# Sequence edits in a minibinder against a DUF4625 domain-containing protein

The target was a DUF4625 domain-containing protein from Carboxylicivirga.

Target sequence: MNKKIYRTTLYLIMVVGLLSGSCSKDEPGDSMAPTAVFTSPLTETVYQRGQSIIVNASFEDDNELSHVEVSIEEAQVLKGWNTPWETSEVIELSGKSQNLSAYELFGEAIPMDIKSGVYNLEFMVVDKQFNFANYNMVLTIE

Starting binder sequence: QDQQPGYNIYQNQDIPGVSQMEQYEMMRMRKEMRLPEYVLERMALTGDTEGELERYLEEERKRQQ

Backbone model:
Amino acid sequence: MNKKIYRTTLYLIMVVGLLSGSCSKDEPGDSMAPTAVFTSPLTETVYQRGQSIIVNASFEDDNELSHVEVSIEEAQVLKGWNTPWETSEVIELSGKSQNLSAYELFGEAIPMDIKSGVYNLEFMVVDKQFNFANYNMVLTIE
Amino acid sequence: QDQQPGYNIYQNQDIPGVSQMEQYEMMRMRKEMRLPEYVLERMALTGDTEGELERYLEEERKRQQ
């Protein structure tokens, strides 16, 4: 698929949309990123393989939340016999406000057969207008 | 403004000529393809996202061979 052609088509659609929206429809909330507040996980938490990463968080948006995209990947290449843990999930959200309470991330405990080390955990909160905020933290898994 | 200690926060910006949808798609491409930051910088400098992606994939193929 030619992404340059797709991008050109997207620009043309946006130009038409801007002309329609320029009829005094410039609302401040249209460009506002959603927000998240995490109670867990927090920085400096050291996890063990076999533990679950438990998420406690609240998400808010001035319009309508869509989802949060979560991923984990190796942050620093360390020596080890095992393969780095790399996985992701999408958690559907709705409304202007939603909580996760004691949510088991990825639906599983940290696999026992992954490489220990330092990992990046990213939460990208997205609203229905494609505004987003990416929250990245560093975890240690032993 | 530190509203979430311990998290690095990046959110969509008001960038002339770049919509929120485009920024979201670029962010997703970075995450899904594990693209290094220097590749994203090349894409922004050249304005040729597809060309720079193809260049990066070729460079990685040669490194593995």

All structures and changes in binding described here were computed, and none was measured.

## 1. E22I

The first edit, E22I, replaced a glutamate in the binder's first helix that had no steady contact with the target. The mutant scored below the starting design, which remained the parent sequence. It could not be placed on the target with confidence, so contacts offered no explanation. Exchanging a charge for a β-branched hydrophobic side chain may have made the helix less favorable.

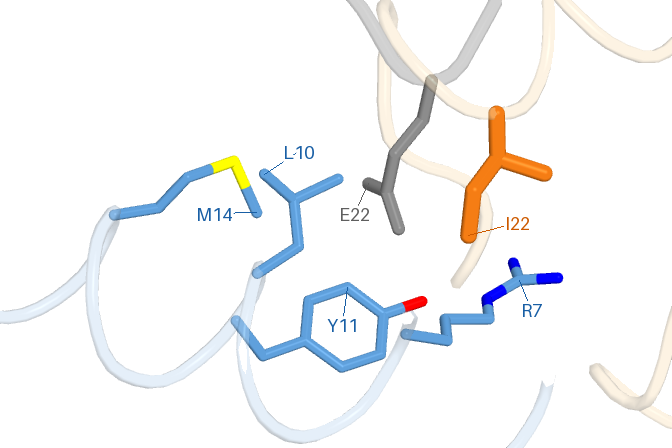
E22I overlaid on the parent pose near target R7, L10, Y11 and M14, with the old side chain in gray, the new one in orange and target residues in blue. Throughout, dashed lines are the polar contacts of just the one model drawn; some don't hold up in repeat predictions, and the text doesn't count them.

## 2. N12D

N12D altered the loop just after the binder's strand, where N12 packed against target N131 and F132 and hydrogen-bonded to N131 and the F132 backbone. The edit was predicted to destabilize the complex and was dropped. No reliable binding pose emerged. Aspartate is about the size of asparagine, but its side chain is charged and cannot donate a hydrogen bond, which suggested that the amide itself mattered.

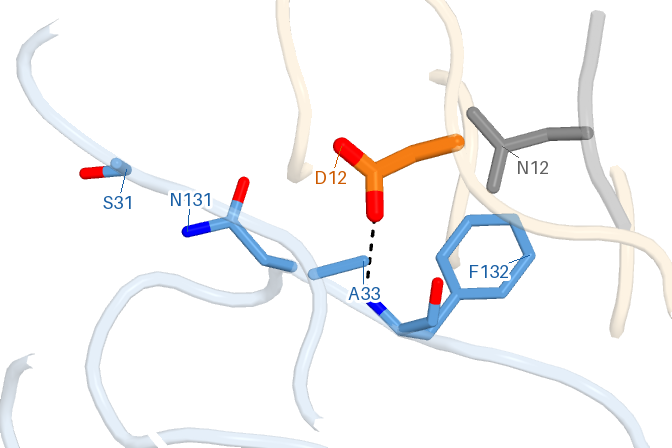
N12D with target S31, A33, N131 and F132.

## 3. G6A

G6A added a methyl group to a binder loop residue that only grazed target T43, N136 and M137. This change was expected to hurt binding, and glycine was retained. The mutant's position on the target was uncertain. Glycine allows backbone angles that other residues disfavor, and the loop may have needed that freedom.

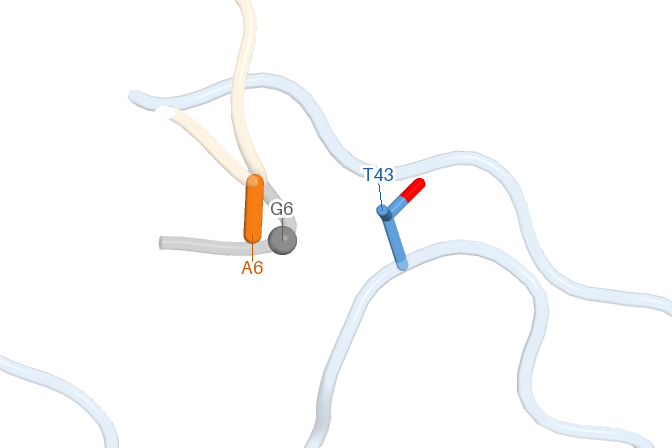
G6A beside target T43.

## 4. A44L

A44L enlarged a residue in the binder's second helix that made no lasting contact with the target. The mutant scored above the parent sequence and replaced it. L44 made no lasting contact either, but the pose shifted and binder R34 lost its salt bridge to target E73. These contacts did not explain the gain, which may have come from better packing within the binder.

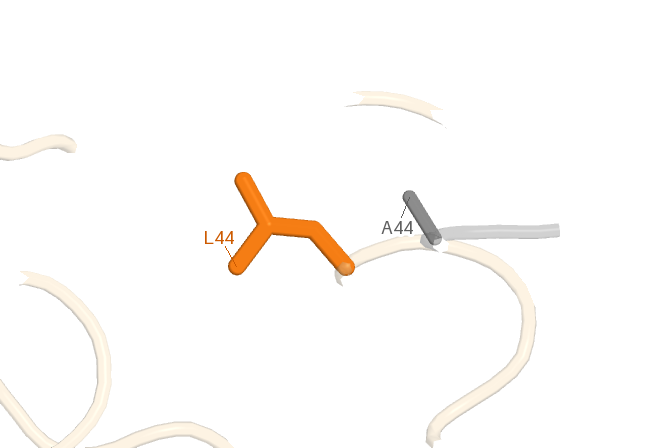
A44L, with the earlier binder overlaid on the new pose and no target residue near enough to be drawn.

## 5. Q20P

On the A44L background, Q20P replaced a glutamine at the start of the binder's first helix, where it now rested against target F130. The mutant scored about level with the parent sequence and was not kept. P20 packed against target N131 in a shifted pose, and the salt bridge between binder R34 and target E73 returned. Proline is often tolerated in the first turn of a helix, which may explain the lack of a penalty.

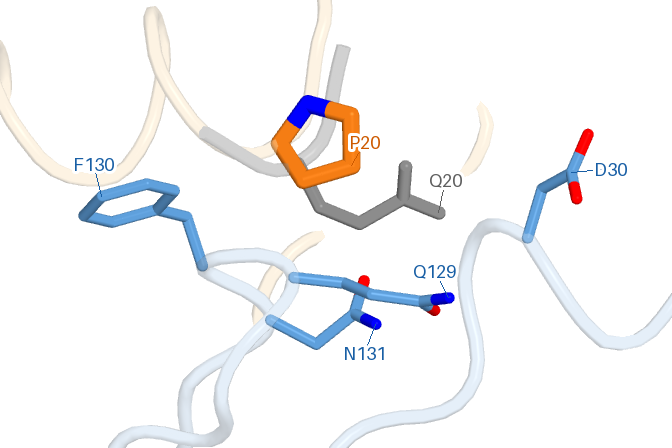
Q20P with target D30, Q129, F130 and N131, the earlier binder overlaid on the new pose.

## 6. S19T

S19T changed the binder loop residue just before the first helix, a serine that brushed target S24. The edit was expected neither to help nor to hurt appreciably, so serine stayed. The pose moved, and T19 formed no steady target contact. The serine's light contact had probably contributed little.

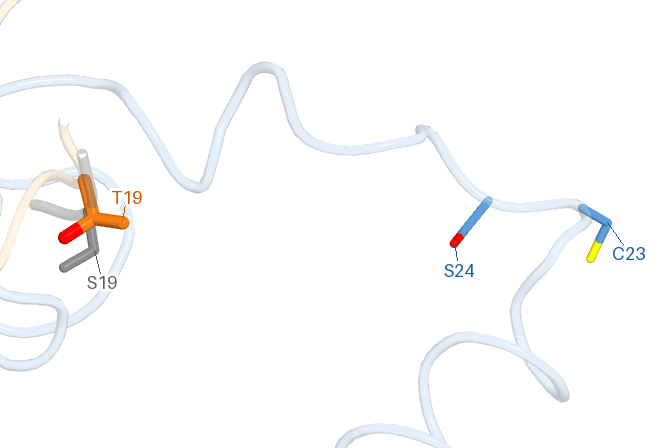
S19T near target C23 and S24.

## 7. T49S

T49S removed a methyl group in the binder's third helix, at a position without persistent target contact. It was predicted to stabilize the complex and joined A44L in the parent sequence. S49 likewise had no regular partner on the target, so the interface did not account for the result. An effect on the binder's own fold was one possibility.

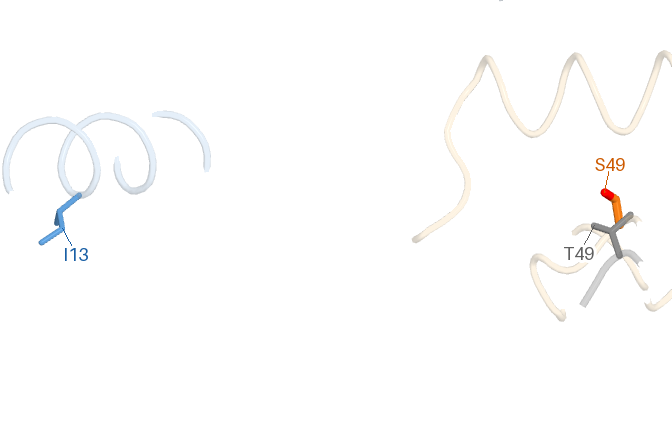
T49S with target I13.

## 8. R28F

R28F replaced an arginine in the binder's first helix that packed against target E69 and M124 and formed a salt bridge with E69. The mutant scored far below the parent sequence and was discarded. No trustworthy pose was obtained. Phenylalanine might suit the methionine, but it cannot pair with a carboxylate, and losing the positive charge beside E69 was the likely cost.

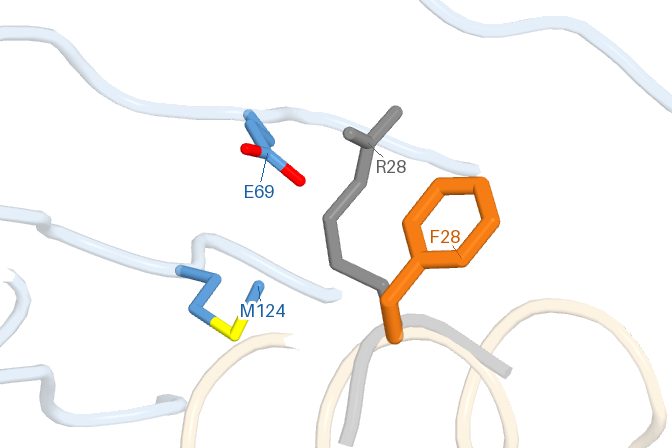
R28F overlaid on the parent pose, with target E69 and M124.

## 9. I9L

In the binder's strand, I9L exchanged an isoleucine lying against target Y135 for its isomer. The edit was expected to hurt and was not carried forward. L9 still touched Y135 and also reached target A133, so lost contacts were not the explanation. The β-branched isoleucine may have been better at holding the strand in its extended shape.

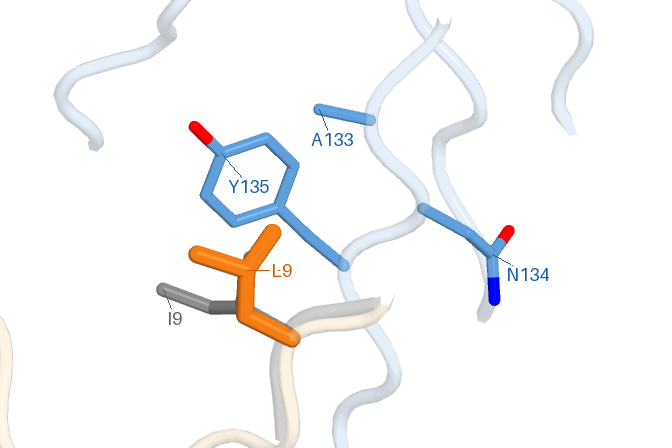
I9L alongside target A133, N134 and Y135.

## 10. M27Y

M27Y placed an aromatic ring in the binder's first helix, where methionine packed against target M124, F132 and N134. The mutant scored above the parent sequence, and the edit was kept along with A44L and T49S. Y27 preserved those contacts and added a hydrogen bond to N134, although binder Q23 no longer packed against F132. Tyrosine probably suited this mixed surface because its ring covered the nonpolar side chains while its hydroxyl offered a polar partner.

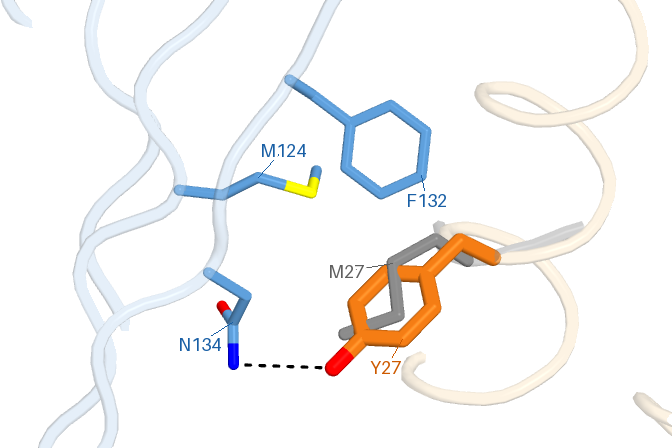
M27Y with target M124, F132 and N134.

## 11. Y27T

Y27T then replaced the binder's new tyrosine, which lay against target M124, F132 and N134 and hydrogen-bonded to N134. The edit was predicted to destabilize the complex greatly, and tyrosine was retained. T27 reached only F132. Binder Q23 regained its contact with F132, and binder R34 its salt bridge to target E73, but these did not make up the loss. Threonine was probably too short to span the site, and it is also less favorable in a helix than methionine or tyrosine.

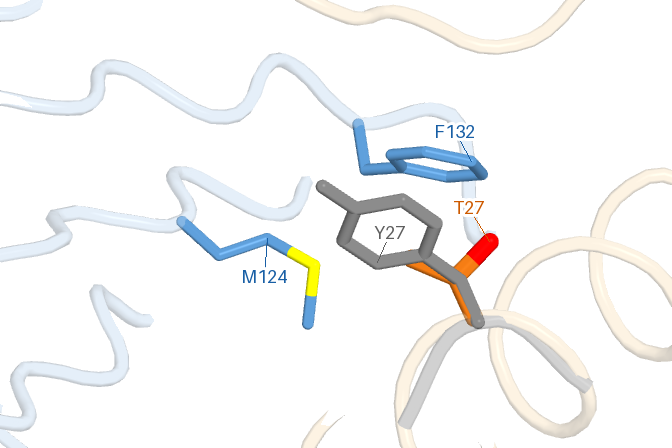
Y27T with target M124 and F132, the earlier binder overlaid on the new pose.

## 12. N12W

N12W returned to the binder's loop asparagine, which still packed against and hydrogen-bonded to target N131 and F132, and now also bonded to the backbone of target S31. The mutant scored far below the parent sequence and was set aside. Its binding pose could not be established. The bulky indole probably neither fitted the site nor reproduced the hydrogen bonds. Together with N12D, this pointed to a need for a small, neutral amide.

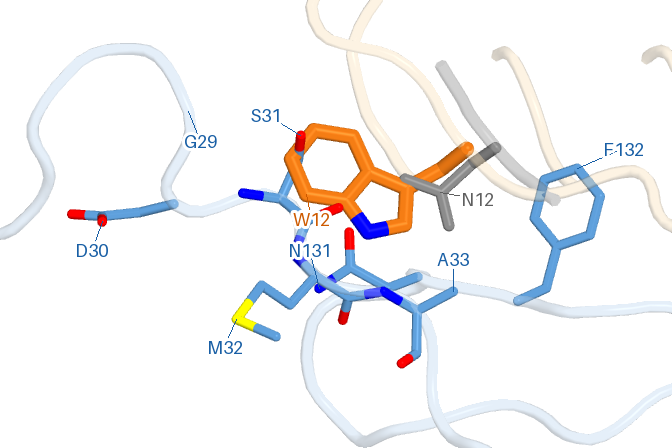
N12W overlaid on the parent pose, with target G29 to A33, N131 and F132.

## 13. Q11R

Q11R introduced a positive charge into the binder's strand, where glutamine touched target A33 and A133. The predicted stability of the complex was essentially unchanged, and the parent sequence stood. R11 kept only the A33 contact, while binder Q4 gained one with target Y135. With no salt bridge formed, the added charge apparently had little to offer.

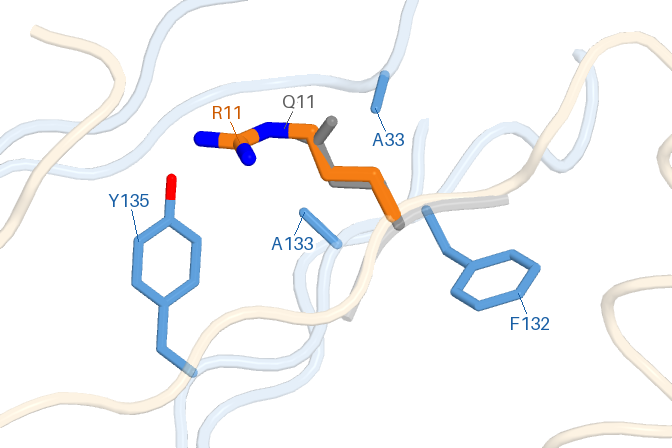
Q11R with target A33, F132, A133 and Y135.

## 14. Y10F

Y10F removed the hydroxyl from a tyrosine in the binder's strand that packed against target F132 and paired backbone to backbone with target N134. The edit was expected to hurt binding and was rejected. F10 kept both interactions, although the pose shifted. The contacts therefore left the loss unexplained, but the hydroxyl may have helped to position the ring or to support the binder's fold.

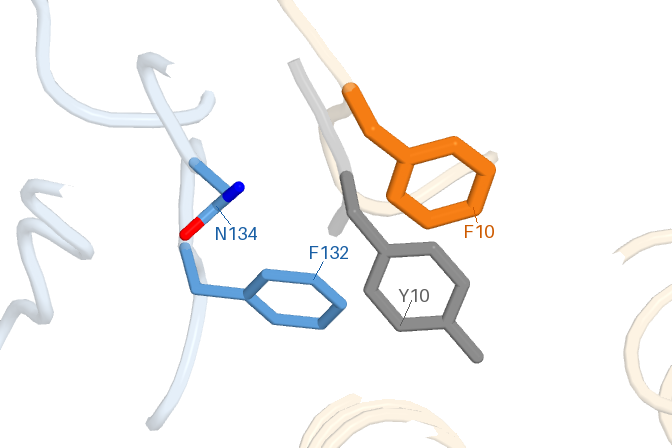
Y10F with target F132 and N134.

## 15. Y7D

Y7D put a short acidic side chain in the binder loop before the strand. The tyrosine there packed against target F38, Y135 and M137 and hydrogen-bonded to the backbone of target P41. The mutant scored about the same as the parent sequence and was not adopted.

D7 gave up those contacts and took over the backbone pairing with target N136 from binder N8. Binder I9 lost its contact with target Y135, and binder K31 its hydrogen bond to target N134. Meanwhile, binder Q3 packed against target L42 and hydrogen-bonded to target T45, and binder Q4 paired with the backbone of target T43. These new contacts at the N-terminus may have offset the losses.

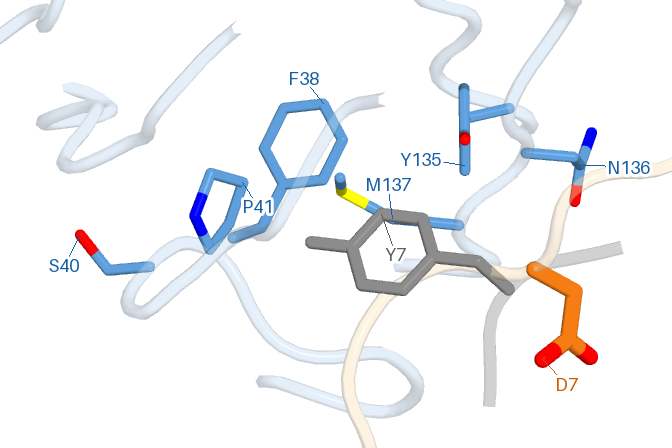
Y7D with target F38, S40, P41, Y135, N136 and M137.

## 16. Y10A

Y10A removed the whole ring from the binder tyrosine that lay against target F132 and shared a backbone hydrogen bond with target N134. The edit was predicted to destabilize the complex severely and was not kept. A10 held the backbone bond but lost the F132 contact. The pose shifted, and binder Y27 lost its packing against target M124 and N134 and its hydrogen bond to N134, while binder Q23 regained contact with F132. Since Y10F had cost less, the ring probably both covered F132 and helped to keep the first helix seated.

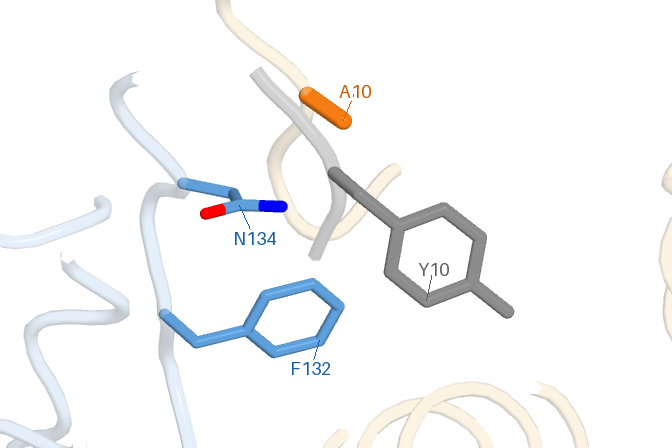
Y10A with target F132 and N134.

## The final design and the preferences of the target

The best design carried M27Y, A44L and T49S. It scored far above the starting design, and its interface was predicted with confidence.

Final binder sequence: QDQQPGYNIYQNQDIPGVSQMEQYEMYRMRKEMRLPEYVLERMLLTGDSEGELERYLEEERKRQQ

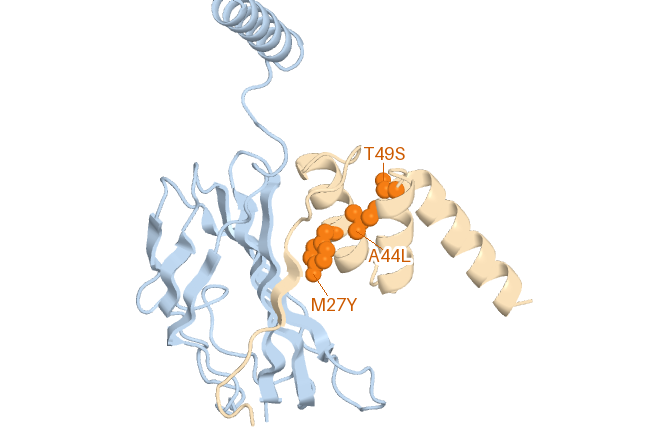
The whole final complex, with the target in pale blue, the binder in pale orange and the side chains that differ from the start as orange spheres.

The predictions favored a binder that paired its backbone with target F132, N134 and N136, through binder N12, Y10 and N8 respectively, and covered the neighboring surface with a helix. Along the paired segment, they preferred β-branched isoleucine at binder position 9, tyrosine with both its ring and its hydroxyl at position 10, and asparagine at position 12.

In the binder's first helix, position 27 did best with a large side chain able to cover target M124 and F132 and to hydrogen-bond to N134. Position 28 favored arginine, probably for its charge beside target E69. Binder Y24 packed across target M124, V126, F130 and F132 and hydrogen-bonded to target H67 and E69, while binder K31 and R34 formed salt bridges with target E122 and E86. Y24, K31 and R34 were never edited, so their importance rested on the modelled structure alone.

Binder positions 7, 11, 19 and 20 each tolerated the one replacement tried. Leucine at 44 and serine at 49 were expected to help without steadily touching the target, whereas E22I and G6A showed that residues with little or no contact could not be changed freely. Above all, the predictions argued against small side chains at binder positions 10 and 27, bulk at position 12, and a hydrophobic ring in place of the positive charge at position 28.